Mutations in a minibinder against a YciI family protein

The target is a YciI family protein from Micrococcales.

Target sequence: MSLFTVTYRYTPGSGAGRDEHRPAHLAFLQRLFDEGRLVVSGPTDATGPEPGALLVVRGDSVDDVDATMAGDPFARQGYVERTTRSWAPKFGAARLAETVVETVQTGSAAAR

Starting binder sequence: SAIELMKNLVLKVAKERLPKNAGSYEKVINEAIKEADEKVAKAPKKAKKKVKARAERLVMNLMYNALYYLLNGN

Here is the predicted structure of the unmutated complex.
């Protein structure tokens, strides 16, 4: 399994729809996280003119990851312009691996 | 329990901030709890403690993320 970046750009005017569908969207992401397929995700430019998200996802190919992300309720509702690209971290790869392990252990202990 | 306390908090905030959508938060949280309970019930006796701890962490994580977005938007 390899790593991929998934970038969301939210469709203008989708805010109310995203509010409605966010519980299901969060459940979708939680399932991917539980399966070990979602490494990390979070909003980008939340207060800016082009709000979106960055997600780091494990998969077999761009097509595999894209098919997975098509199941996101935000994508199914048409709230997302999505771009999926293969990603090979270089500078900081060891730090990223350490941070992910530390965050998972801290989150488990603190029930974050 | 911690799960019930957190669920009550999330639903209180959802009713205050997004009353039209509060039912959706309750439905998703209740389904996650139900799935967690089913995973524990199906687990071998010697693994139930481990499966329970993991399942509870995941439900708590879902609720913390829900609370974050209810308080901050997006």
């Amino acid at each position: 399994m390899s790593l991929f970046t998934v970038t969301y750009r939210y469709t203008p005017g989708s805010g109310a729809g995203r509010d409605e569908h966010r519980p299901a969207h969060l459940a979708f992401l939680q399932r991917l996280f539980d399966e070990g397929r979602l490494v990390v995700s979070g909003p980008t430019d939340a207060t800016g003119p082009e709000p979106g998200a960055l997600l780091v996802v494990r998969g077999d190919s761009v097509d595999d990851v894209d098919a997975t992300m098509a199941g996101d309720p935000f994508a199914r509702q048409g709230y997302v312009e999505r771009t999926t690209r293969s990603w090979a971290p270089k500078f900081g790869a060891a730090r990223l691996a350490e941070t992910v392990v530390e965050t998972v252990q801290t989150g488990s202990a603190a029930a974050r | 329990s911690a799960i019930e306390l957190m669920k009550n908090l999330v639903l209180k905030v959802a009713k205050e901030r997004l009353p039209k959508n509060a039912g959706s938060y309750e439905k998703v949280i209740n389904e996650a709890i139900k799935e967690a309970d089913e995973k524990v019930a199906k687990a071998p006796k010697k693994a139930k403690k481990k499966v329970k701890a993991r399942a509870e962490r995941l439900v708590m994580n879902l609720m913390y993320n829900a609370l974050y977005y209810l308080l901050n938007g997006n």

All structures and effects described here come from computation, and none has been measured by experiment.

In the binder's second helix, Tyr25 rests against target Pro23. Does mutating tyrosine 25 to valine disrupt association with the target?

Result: Yes, predicted association is severely disrupted. No reliable bound arrangement emerges, which suggests that a short, branched side chain cannot replace the ring against proline. The starting design stays.

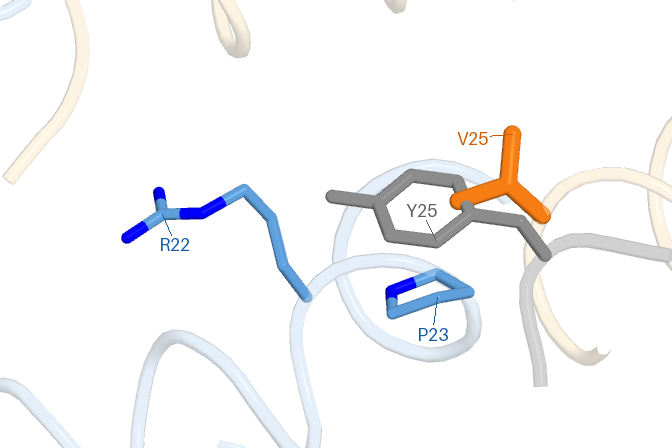
Binder tyrosine 25 to valine near target Arg22 and Pro23, with the old side chain gray, the new one orange and target residues blue. Throughout, dashed lines are the polar contacts of just the one model drawn; the text counts only contacts that most of the models share.

Binder Leu58, in the third helix, touches target Phe33 and Asp34. True or false: leucine 58 to serine strengthens binding.

Result: True, predicted binding improves greatly, and this becomes the best design so far. Ser58 hydrogen-bonds to target Asp34, while binder Arg54 loses its bond to that residue's backbone. A small hydroxyl probably suits the acidic neighbor better than a greasy side chain does.

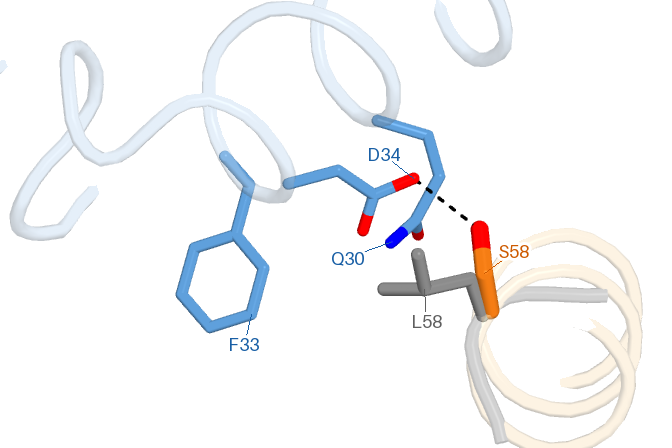
Binder leucine 58 to serine, with target Gln30, Phe33 and Asp34.

With Ser58 in place, binder Tyr25 still meets target Pro23. Up, down or flat: binding after tyrosine 25 to glycine?

Result: Down, sharply, in the prediction. Gly25 only grazes Pro23, and binder Tyr69 leaves target Leu26. Binder Asn21 and Ser24 gain hydrogen bonds to the target backbone, but these apparently cannot make up for the missing ring.

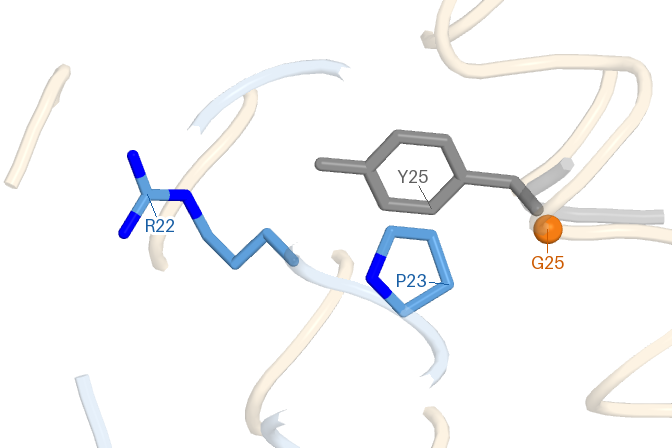
Binder tyrosine 25 to glycine, with target Arg22 and Pro23.

Binder Val28, in the second helix, contacts target Pro23 and Ala24. In the third, Arg57 lies against target Gly107 and Ser108, and Ala66 brushes target Leu26. Do valine 28 to aspartate, arginine 57 to asparagine and alanine 66 to leucine together weaken or strengthen binding?

Result: They weaken predicted binding greatly. Leu66 reaches target Arg22, Pro23 and Leu26, but Asp28 keeps only Pro23, Asn57 has no lasting contact, and binder Leu62 loses target Gln30. A charge beside nonpolar residues may be costly, though no single mutation can be blamed.

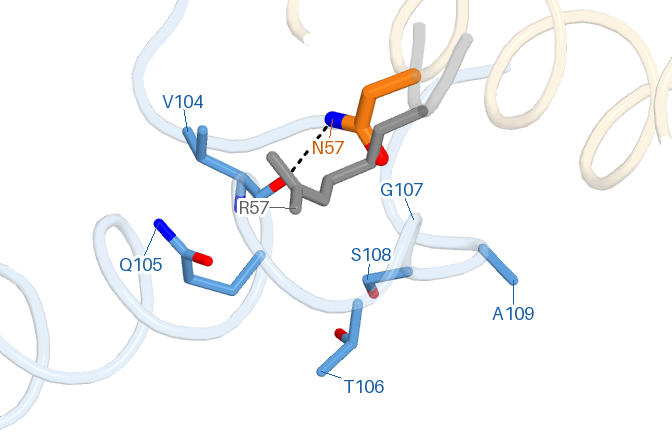
Binder arginine 57 to asparagine, with target Val104 through Ala109.

Binder Asn65, in the third helix, sits against target Leu26. With asparagine 65 to glutamine, is binding tightened or loosened?

Result: Tightened, by the look of the model, and Gln65 is carried forward with Ser58. It keeps the Leu26 contact, while binder Tyr69 trades Leu26 for hydrogen bonds to target Asp19 and Arg22. The extra methylene may let glutamine cover the leucine more comfortably.

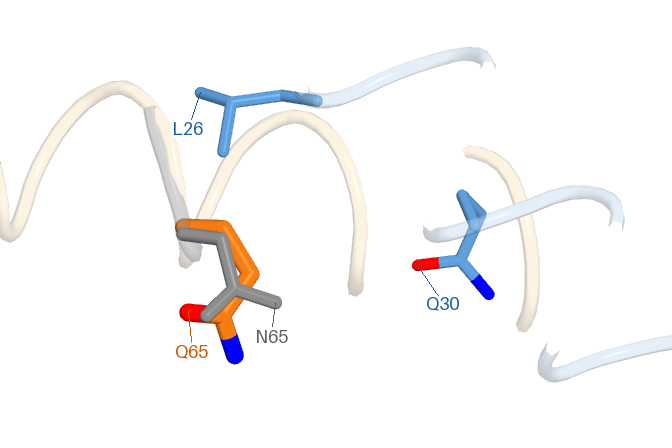
Binder asparagine 65 to glutamine, with target Leu26 and Gln30.

In this updated binder, Tyr25 again leans on target Pro23. How does the tyrosine 25 to glycine mutant compare in affinity with the best design so far?

Result: It falls far short in predicted affinity, with no dependable placement on the target. Glycine offers no side chain to the proline and may also destabilize the binder's helix.

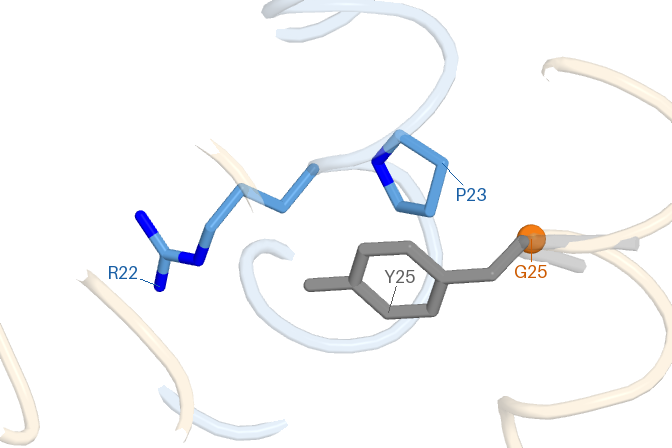
Binder tyrosine 25 to glycine, beside target Arg22 and Pro23.

Binder Ser24, in the second helix, touches target Pro23 and hydrogen-bonds to the side chain and backbone of target Glu20. Does serine 24 to threonine disrupt association?

Result: No, predicted association is about the same, and serine stays. Thr24 loses the backbone bond but keeps the other contacts, probably because it also carries a hydroxyl.

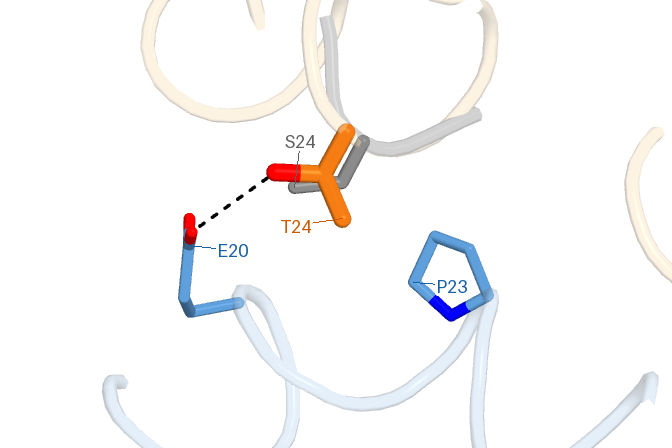
Binder serine 24 to threonine, with target Glu20 and Pro23.

Binder Val28 nestles against target Pro23 and Ala24. True or false: valine 28 to glutamate strengthens binding.

Result: False; predicted binding is essentially unchanged, so valine remains. Glu28 touches the same residues, perhaps using its methylenes while holding its charge clear.

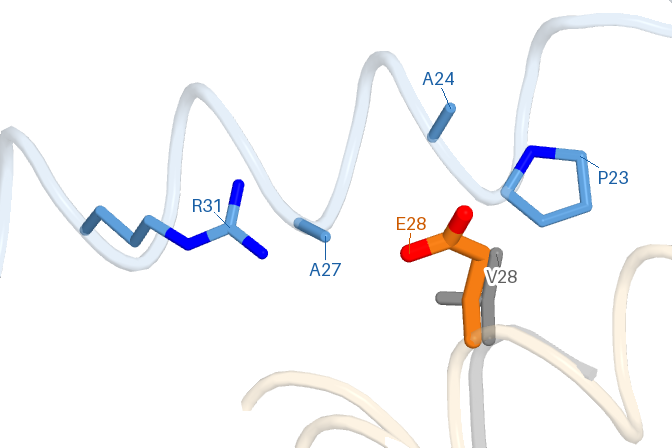
Binder valine 28 to glutamate, with target Pro23, Ala24, Ala27 and Arg31.

Binder Leu62, in the third helix, contacts target Leu26, Ala27 and Gln30, and its backbone hydrogen-bonds to Gln30. Up, down or flat: binding after leucine 62 to isoleucine?

Result: Flat, as computed, and leucine is kept. The binder shifts, and Ile62 loses Leu26 and the hydrogen bond. A new contact between binder Ser58 and target Gln30 may help compensate.

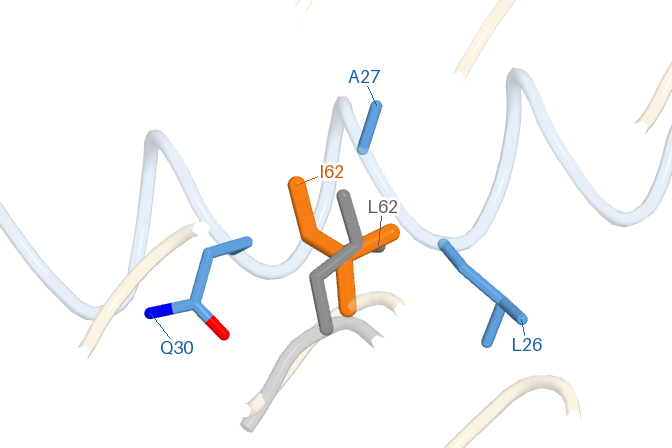
Binder leucine 62 to isoleucine, with target Leu26, Ala27 and Gln30.

Binder Asn21, in the second helix, touches target Asp19 and hydrogen-bonds to target Glu20. Does asparagine 21 to leucine weaken or strengthen binding?

Result: It weakens predicted binding. Leu21 touches both acidic residues without the hydrogen bond, and binder Val28 loses target Ala24. This charged patch seems to prefer a polar partner.

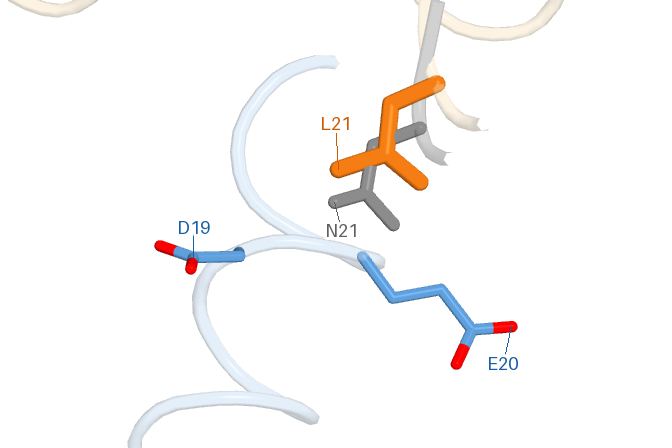
Binder asparagine 21 to leucine, with target Asp19 and Glu20.

Binder Arg57 now only skims target Gln105 and Thr106. With arginine 57 to glutamine, is binding tightened or loosened?

Result: Seemingly neither, in the model, so arginine stays. Gln57 makes similarly faint contact with target Thr106 and Gly107, suggesting that this position contributes little.

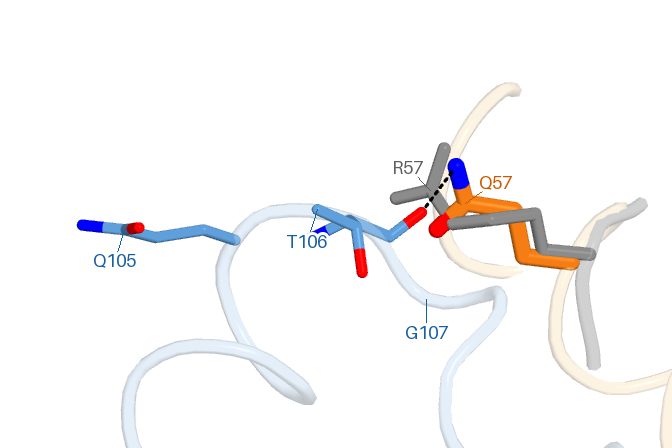
Binder arginine 57 to glutamine, with target Gln105, Thr106 and Gly107.

In the binder's second helix, Tyr25 meets target Pro23 and Glu35 grazes target Arg31. In the third, Tyr69 hydrogen-bonds to target Asp19 and Arg22. How does a mutant combining tyrosine 25 to phenylalanine, glutamate 35 to aspartate and tyrosine 69 to leucine compare with the best design so far?

Result: Its predicted affinity falls far short. Phe25 still touches Pro23, Asp35 has no stable partner, and Leu69 lies against Arg22 without the hydrogen bonds. The binder moves, and its Gln65 loses target Leu26. The missing tyrosine hydroxyls may matter, but the mutations' effects cannot be separated.

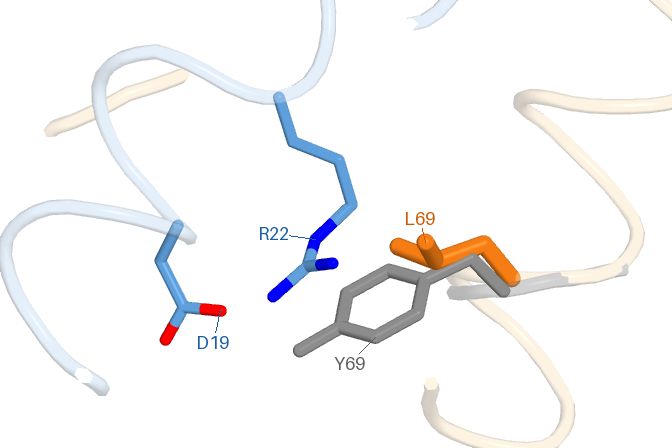
Binder tyrosine 69 to leucine, with target Asp19 and Arg22.

Binder Lys48, in the third helix, has no lasting target contact. Binder Tyr69 bonds to target Asp19 and Arg22, and Asn74, at the binder's tail, touches target Pro43 and Ala46. Do lysine 48 to arginine, tyrosine 69 to tryptophan and asparagine 74 to glutamine disrupt association?

Result: No, predicted association is essentially unaffected, and none is adopted. Arg48 remains unengaged, Trp69 rests on Arg22 without the hydrogen bonds, and Gln74 keeps Ala46. The binder shifts and its Arg54 regains a bond to the backbone of target Asp34, possibly offsetting the losses.

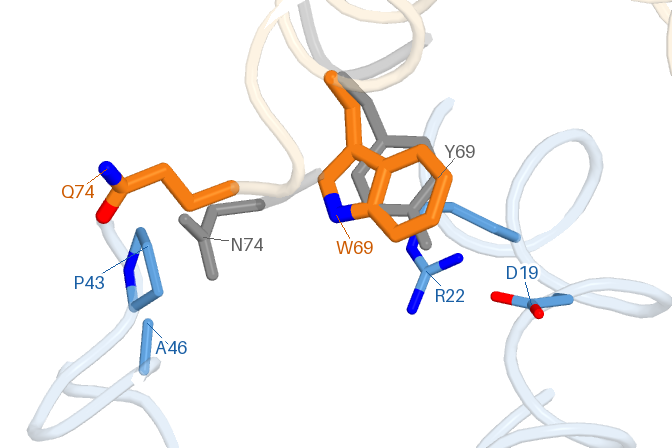
Binder tyrosine 69 to tryptophan and asparagine 74 to glutamine, with target Asp19, Arg22, Pro43 and Ala46.

Binder Val28 lies against target Pro23 and Ala24. True or false: valine 28 to isoleucine strengthens binding.

Result: False; predicted binding gets weaker. Ile28 trades Ala24 for target Ala27, while binder Leu62 loses Ala27 and binder Asn21 loses target Asp19. Binder Arg54 gains a bond to the target backbone, but the bulkier branched side chain may crowd a space where flexible glutamate can adapt.

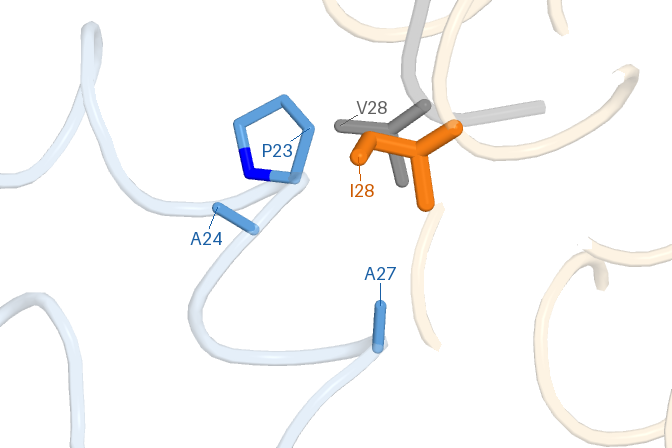
Binder valine 28 to isoleucine, with target Pro23, Ala24 and Ala27.

Binder Tyr69 lies along target Arg22 and hydrogen-bonds to it and to target Asp19. Up, down or flat: binding after tyrosine 69 to arginine?

Result: Flat, by prediction, and tyrosine stays. The binder resettles, with Arg69 against target Arg22 and Leu26 and the backbone of binder Asn74 bonded to Arg22. The tyrosine's hydrogen bonds thus appear replaceable.

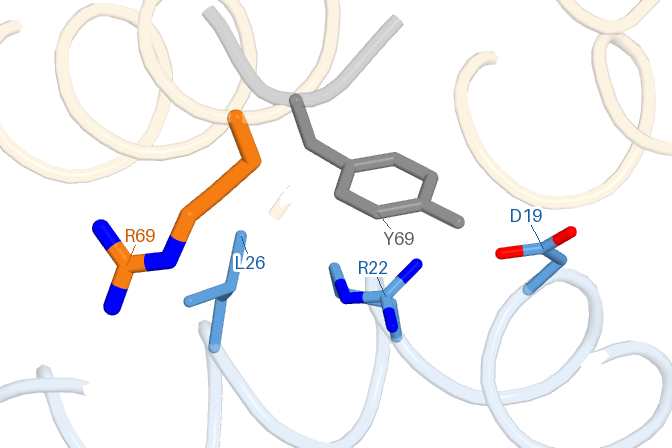
Binder tyrosine 69 to arginine, with target Asp19, Arg22 and Leu26.

Binder Tyr25 covers target Pro23. Now that the binder carries Ser58 and Gln65, does tyrosine 25 to valine weaken or strengthen binding?

Result: It weakens predicted binding drastically, again leaving no convincing bound arrangement. Gains elsewhere apparently do not relieve the need for the ring.

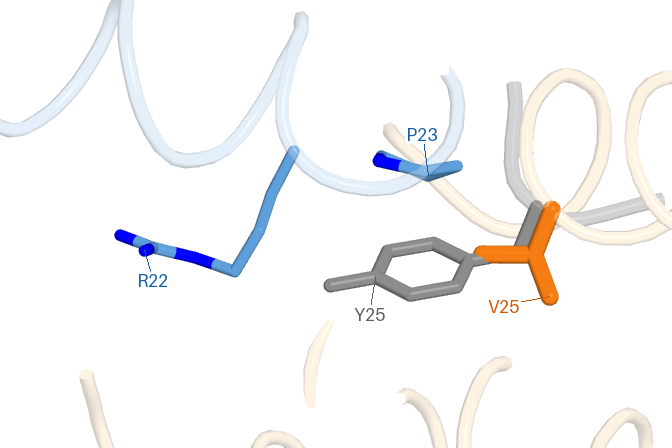
Binder tyrosine 25 to valine, with target Arg22 and Pro23.

With tyrosine 25 to arginine, which replaces the binder's ring at target Pro23 with a long, charged chain, is binding tightened or loosened?

Result: Greatly loosened, by the look of the model. Arg25 reaches Pro23, but the binder shifts and its Val28 loses target Ala24. Length seems a poor substitute for an aromatic face.

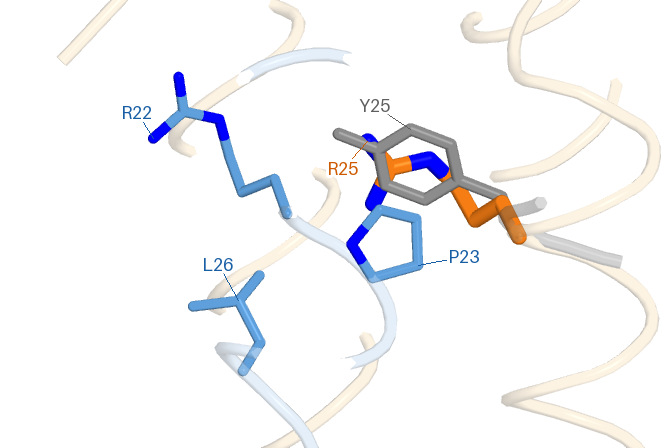
Binder tyrosine 25 to arginine, with target Arg22, Pro23 and Leu26.

Tyrosine 25 to tryptophan enlarges the binder's ring at target Pro23. How does this mutant compare in affinity with the best design so far?

Result: It is predicted to fall far short. Trp25 touches target Arg22, Pro23 and Leu26, but the binder moves, and its Val28, Leu62 and Gln65 lose target Ala24, Ala27 and Leu26, respectively. The larger ring probably gains its contacts by displacing its neighbors.

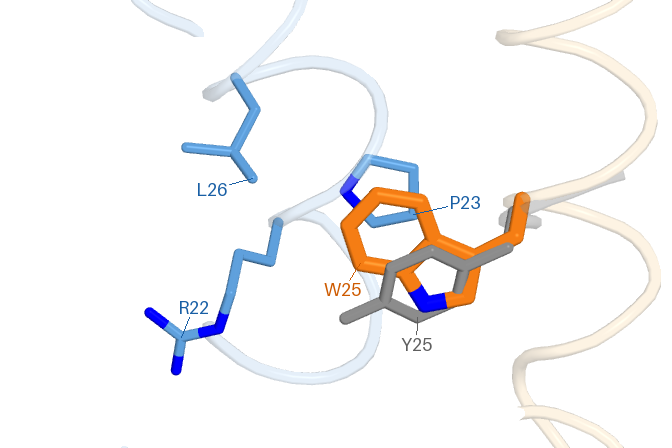
Binder tyrosine 25 to tryptophan, with target Arg22, Pro23 and Leu26.

In the binder's third helix, Arg54 has no persistent target contact and Ala66 just brushes target Leu26. Binder Asn74 touches target Pro43 and Ala46. Do arginine 54 to valine, alanine 66 to methionine and asparagine 74 to arginine disrupt association?

Result: No, predicted association is promoted, and all three are kept. Val54 stays unengaged, Met66 settles against target Pro23 and Leu26, and Arg74 retains only Ala46. Methionine filling out the nonpolar contact is a plausible reason, although no mutant tests it alone.

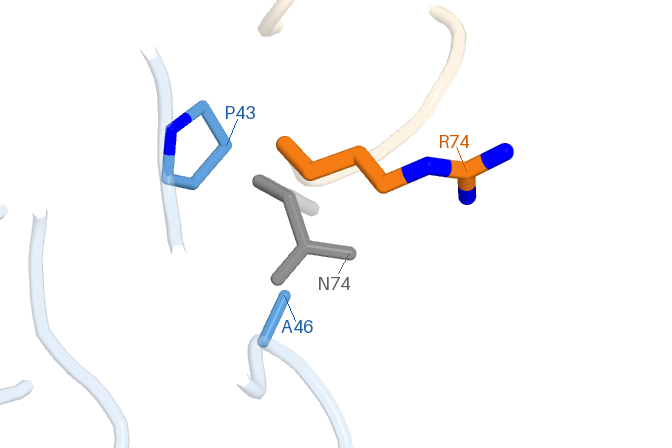
Binder asparagine 74 to arginine, with target Pro43 and Ala46.

The best design overall carries Val54, Ser58, Gln65, Met66 and Arg74. It ranks far above the start in predicted binding, and its interface is modelled with confidence.

Final binder sequence: SAIELMKNLVLKVAKERLPKNAGSYEKVINEAIKEADEKVAKAPKKAKKKVKAVAERSVMNLMYQMLYYLLNGR

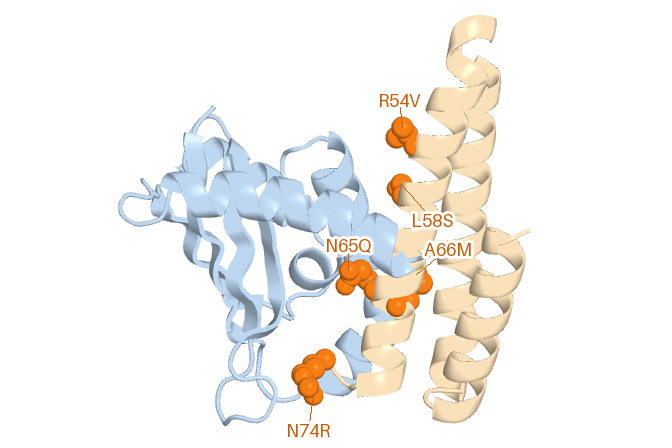
The whole final complex, with the target pale blue, the binder pale orange and side chains that differ from the start as orange spheres.

The predictions favor a binder that closely covers the target's nonpolar helical patch of Pro23, Ala24, Leu26 and Ala27. On the binder, that means tyrosine at 25 above all, valine or glutamate at 28, leucine or isoleucine at 62, glutamine at 65 and possibly methionine at 66. Around the patch they favor polar partners: binder Asn21 and a hydroxyl at 24 for target Glu20, and binder Ser58 for target Asp34. Binder Asn61 also bonds to target Gln30, though it is never varied.

Binder positions 57, 69 and 74 appear more forgiving. The predictions argue against shrinking, enlarging or charging the binder's Tyr25, putting isoleucine at 28, or facing the target's acidic residues with leucine at 21 or 58.